Researcher: The target is a response regulator from Lysobacter, possibly just one domain of it. The site spans a helical face and neighbouring loops, and the design is a 74-residue minibinder.

Target sequence: MRLLIVEDELPLAEVMAAGLEASGYHVWHTDNVSHAIALADEHRFDCAVLDVELGQQSGCEVADHLVAIKLPFFFATGAGDGAIPARLAAYSVLAKPFTLAKLVSFIERIATPQ

Starting binder: SLSRAEREALLLERARRKLSPLVVAWFERDVIPRMSDEDLDAAIEAMRPGAPQIAVYDAVLNFNYSPPSSSARR

How do they meet?

Modeller: The binder's second and fourth helices lie against a largely nonpolar target surface, including P11, L12, V15, M16 and the stretch from P97 to L100, with acidic E9 and E14 alongside. All structures and binding outcomes here are computed, not measured in a laboratory.

Researcher: The first round is L61K/Y65F. Binder L61 rests on target V15, M16, F98 and L100, and Y65 on target P97. What happens?

Modeller: Computed binding drops sharply, and no reliable pose emerges. Burying lysine's charge among nonpolar residues is a likely cost, though the edits aren't separated.

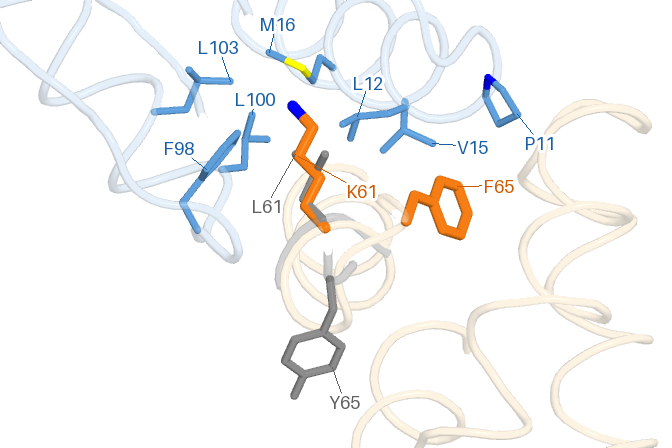
L61K/Y65F near target V15, M16, F98 and L100, with old side chains gray, new ones orange and target residues blue. In every panel, a dashed line is a polar contact in that particular model; the text goes by what most predictions agree on, which may be fewer bonds.

Researcher: What about L61Y/N64A, changing the same leucine and the asparagine touching target L12?

Modeller: It ranks lower, and its placement is uncertain. Tyrosine may be too bulky for the space leucine fills.

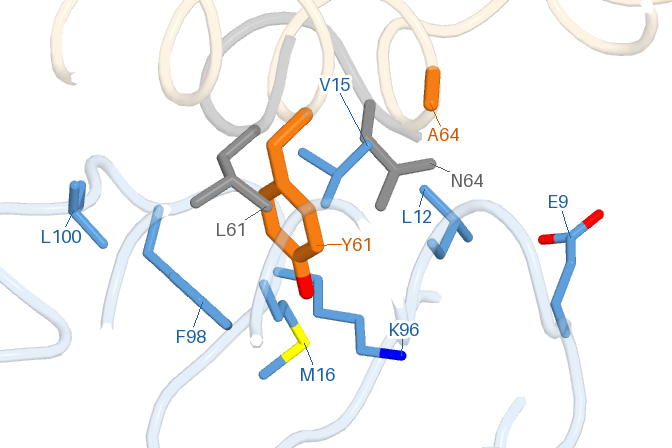
L61Y/N64A beside target L12, V15, M16 and F98.

Researcher: L22S/L61N changes that leucine along with L22, which lies against target P11. How does it fare?

Modeller: It is a far poorer predicted binder, with no dependable pose. Both replacements are small and polar, so lost hydrophobic packing is a plausible cause.

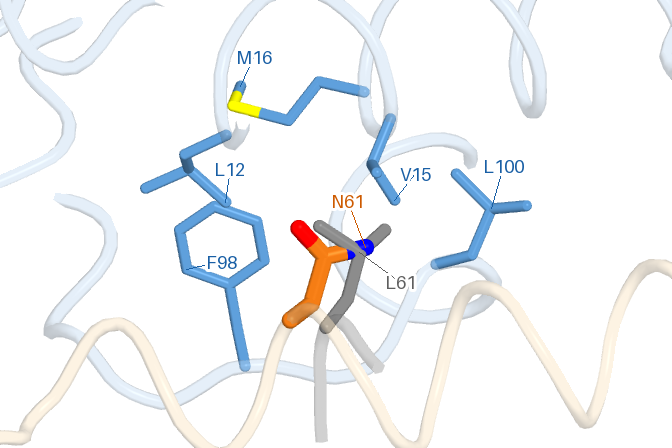
L61N with target V15, M16, F98 and L100.

Researcher: And I54L/V60M? I54 touches target A22 and L100, while V60 touches target V15.

Modeller: It comes out behind in the prediction. L54 keeps the same partners, but M60 only grazes V15, and binder W26 and N64 lose contact with target L12. The longer methionine may disturb the fit.

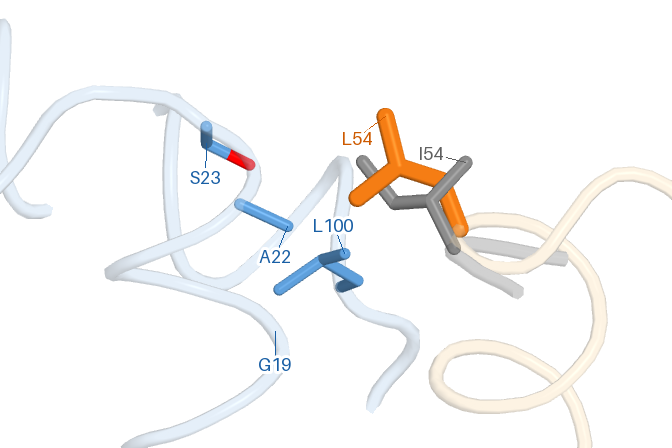
I54L near target G19, A22, S23 and L100.

Researcher: L22Y/Y57R changes the leucine on target P11 and the tyrosine covering target V15, A18 and G19. What follows?

Modeller: It is predicted to bind much more weakly, and has no clear placement. Small alanine and glycine leave a flat patch that probably suits a ring better than charged arginine, though L22Y may contribute.

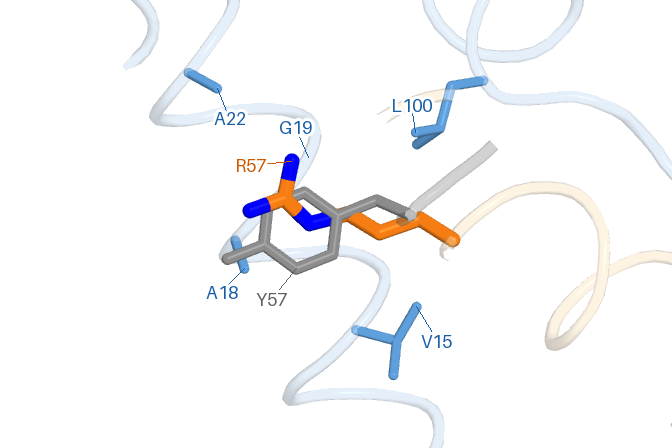
Y57R beside target V15, A18 and G19.

Researcher: How about L22R/L61Q, at the leucines on target P11 and on the patch around M16?

Modeller: Computed binding goes down, and the pose is unresolved. Glutamine's amide would find few hydrogen-bond partners in that patch.

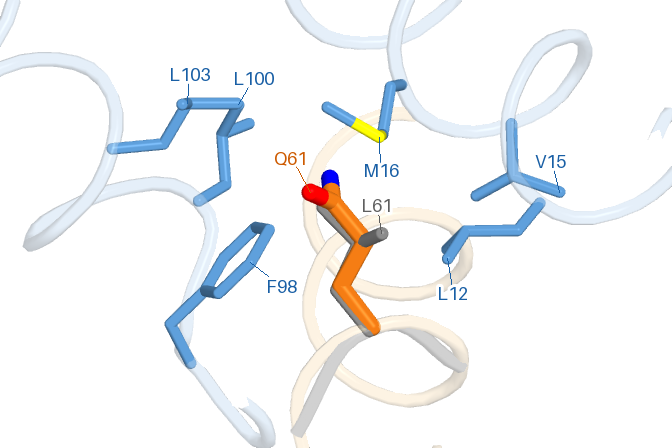
L61Q facing target V15, M16, F98 and L100.

Researcher: And L22R/N64S, where the old residues touch target P11 and L12 respectively?

Modeller: It ranks higher and becomes the parent sequence. R22 still lies on P11 and adds a salt bridge to target E14, while S64 only brushes L12 and P97. Arginine's long stem and charged tip seem suited to this edge, though either edit could supply the gain. That makes L61Q the likelier problem in the previous round.

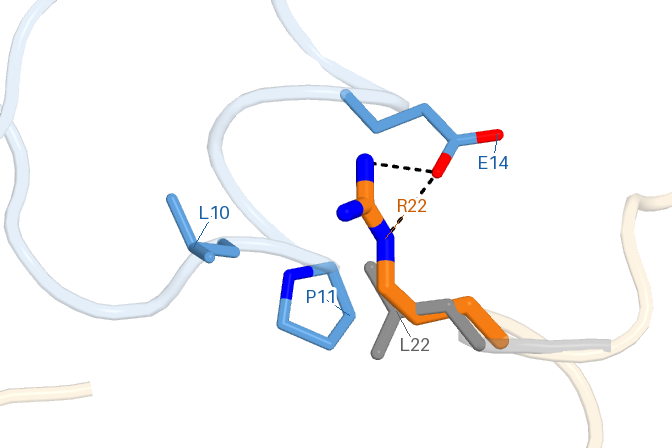
L22R next to target L10, P11 and E14.

Researcher: P68N/S69Q alters binder loop residues that just graze target A79 and E53. What does it do?

Modeller: The ranking is essentially unchanged, so the parent sequence stays. Neither new residue holds a lasting contact, suggesting these positions contribute little.

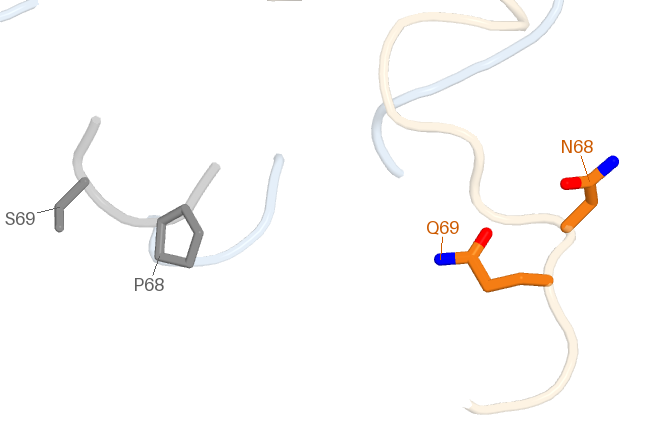
P68N/S69Q with the old binder laid onto the new pose and no target residue close enough to draw.

Researcher: What of D58L/Y65H? D58 sits against target T99 and L100, hydrogen bonding to the L100 backbone, and Y65 touches target P97.

Modeller: It falls far behind in the prediction, without a trustworthy pose. Leucine's side chain cannot make that hydrogen bond, which may matter, but histidine could share the blame.

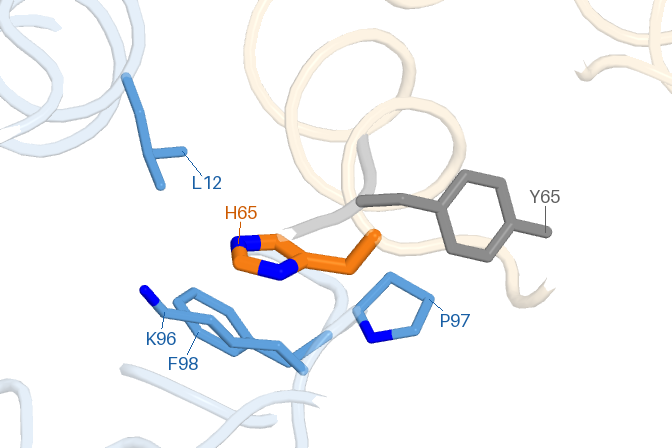
Y65H laid onto the earlier design's pose, near target L12, K96, P97 and F98.

Researcher: I54V/Y65W changes the isoleucine on target A22 and L100 and the tyrosine on P97. How does it compare?

Modeller: It ranks about level and isn't kept. W65 reaches target L12, K96, P97 and F98, while V54 retains only L100. The pose shifts, binder D58 stops packing against L100, and binder L61 and N62 lose contacts with F98. Gains and losses may cancel.

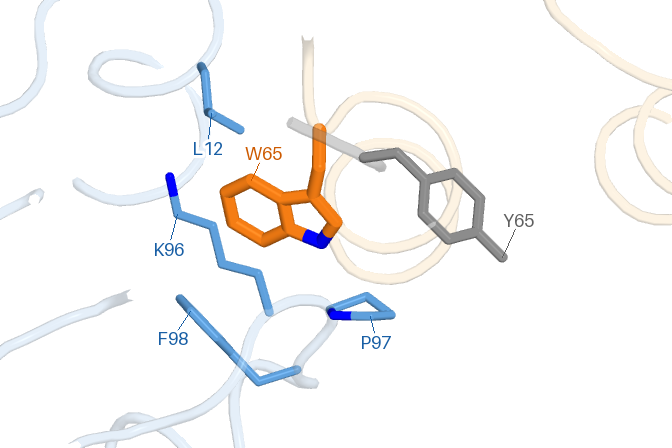
Y65W against target L12, K96, P97 and F98.

Researcher: What about L61I/N62T? L61 still meets target V15, M16, F98 and L100. N62 touches target T99 and shares a backbone-to-backbone hydrogen bond with F98.

Modeller: It is predicted to bind more tightly, and both edits carry forward. I61 keeps leucine's partners, while T62 only skims P97, F98 and T99. Isoleucine's branching may fit more snugly, but the contacts don't explain the gain.

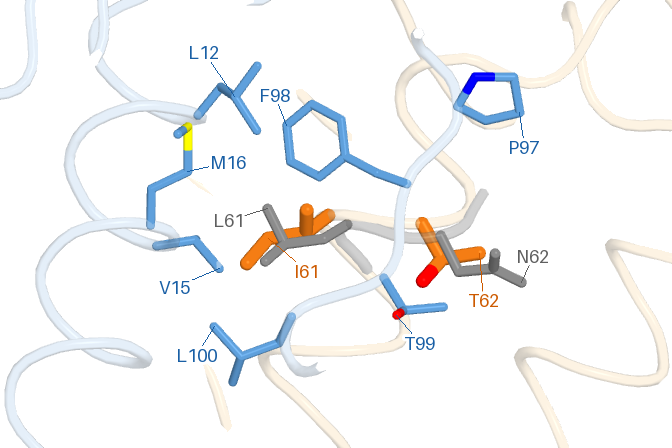
L61I/N62T among target V15, M16, F98, T99 and L100.

Researcher: And Y57L/D58P, at the ring over target V15, A18 and G19 and the aspartate bonded to the L100 backbone?

Modeller: It ranks much lower and finds no convincing pose. Proline can distort a helix and cannot replace aspartate's bond, while leucine offers less flat surface than tyrosine. Either could be responsible.

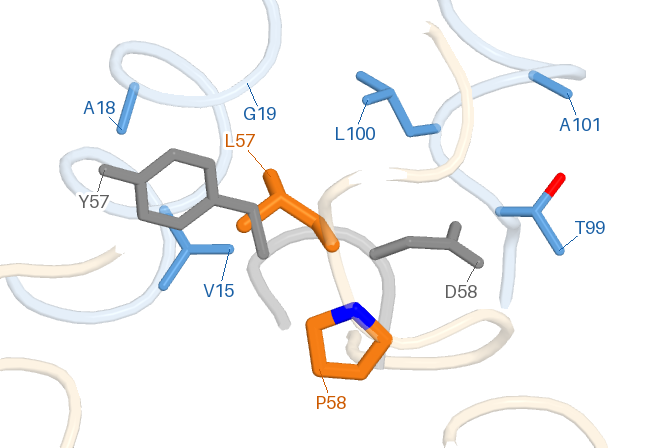
Y57L/D58P near target V15, A18, G19 and L100.

Researcher: D58N/I61V changes that aspartate and the isoleucine on target V15, M16, F98 and L100. What is the result?

Modeller: Computed binding holds about steady, and the parent sequence remains. N58 keeps the hydrogen bond to L100 and touches T99. V61 loses V15, while binder I54 gains target G19. Position 58 appears to need hydrogen bonding more than negative charge.

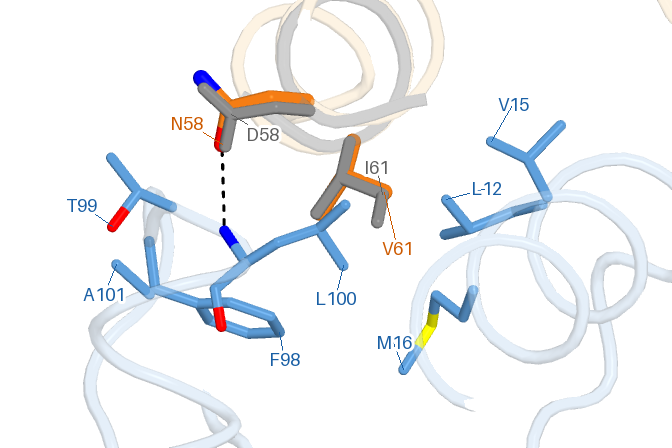
D58N/I61V with target V15, M16, F98, T99 and L100.

Researcher: How does D58G/V60F do, replacing the aspartate at target L100 and the valine on V15?

Modeller: It is a much poorer predicted binder. G58 loses the hydrogen bond and hardly reaches L100, while F60 contacts L12 and V15. Binder R22 leaves target P11, although binder T62 and Y65 gain hydrogen bonds to the target's F98 backbone and E7. Losing the L100 bond may outweigh these additions, or the ring may crowd the interface.

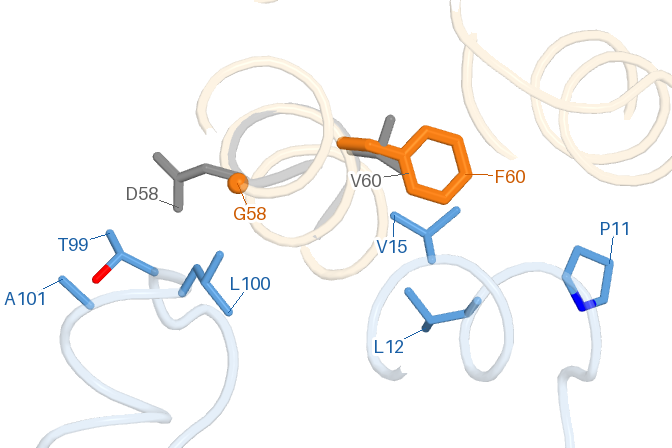
D58G/V60F around target L12, V15, T99 and L100.

Researcher: What about M35L/Y65T? M35 has no lasting target contact, and in this parent sequence Y65 meets target L12, K96, P97 and F98.

Modeller: It comes out ahead in the prediction and becomes the parent sequence. T65 keeps those partners and hydrogen bonds to the F98 backbone. Binder I54 picks up target A22, though R22 loses its salt bridge. Threonine's hydroxyl is a plausible source of the gain, but L35, still without steady contact, could act through the binder's fold.

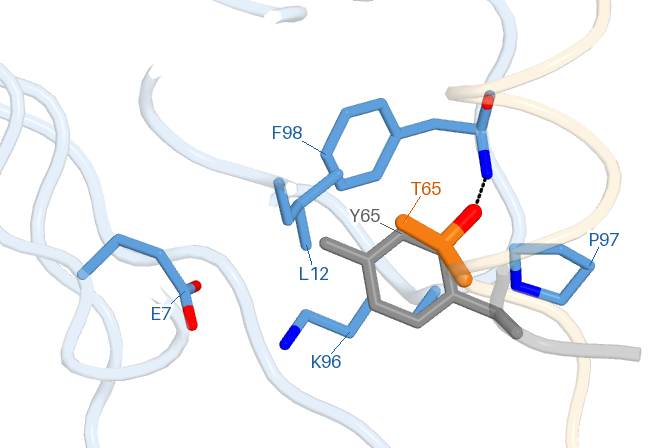
Y65T beside target L12, K96, P97 and F98.

Researcher: And T62D/T65V? T62 lightly touches target P97, F98 and T99, and T65 makes that bond to F98.

Modeller: Computed binding falls steeply. V65 keeps L12, K96 and P97 but loses F98, and D62 only brushes F98 and T99. Binder R22 regains its salt bridge to E14. Valine resembles threonine in shape but lacks the hydroxyl, pointing to the lost hydrogen bond, though the charge at 62 could also hurt.

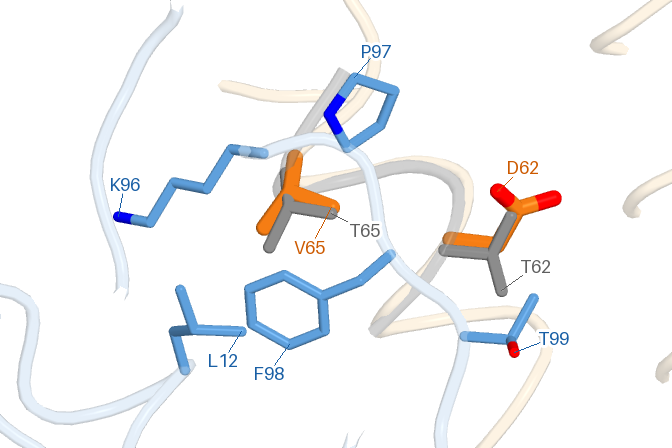
T62D/T65V near target K96, P97, F98 and T99.

Researcher: Which design is best overall?

Modeller: The one carrying L22R/M35L/L61I/N62T/N64S/Y65T. It ranks far above the start, and its interface is confidently predicted.

Final binder: SLSRAEREALLLERARRKLSPRVVAWFERDVIPRLSDEDLDAAIEAMRPGAPQIAVYDAVITFSTSPPSSSARR

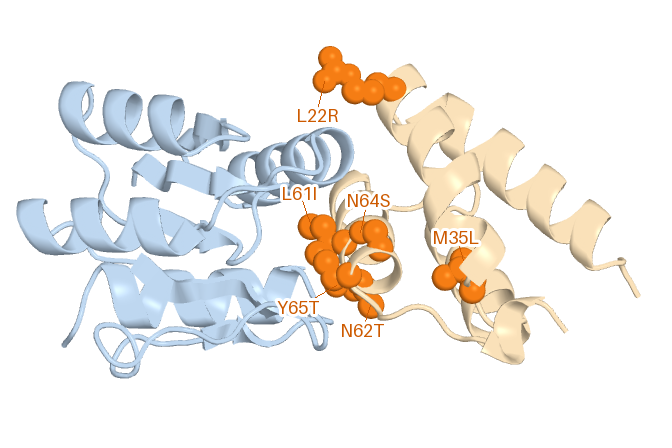
The whole final complex, with the target pale blue, the binder pale orange and side chains that differ from the start as orange spheres.

Researcher: So what does this target want?

Modeller: The predictions favor a branched, nonpolar side chain at binder position 61, against target V15, M16, F98 and L100. Around it, the best design keeps V60 on V15, I54 on A22 and L100, and the Y57 ring over A18 and G19. They also favor side chains that hydrogen bond to the target's backbone: aspartate or asparagine at 58 for L100, and threonine at 65 for F98.

Binder V23 and W26 cover target P11, and binder S20 and W26 hydrogen bond to target E14 and E9 respectively, though none of these positions is varied. Arginine suits position 22, but its salt bridge seems dispensable.

Since the edits come in pairs, individual effects are inferred. With that caveat, the predictions favor avoiding polar, charged or aromatic residues at 61, larger ones at 60, loss of the ring at 57, and removal of the hydrogen-bonding groups at 58 and 65.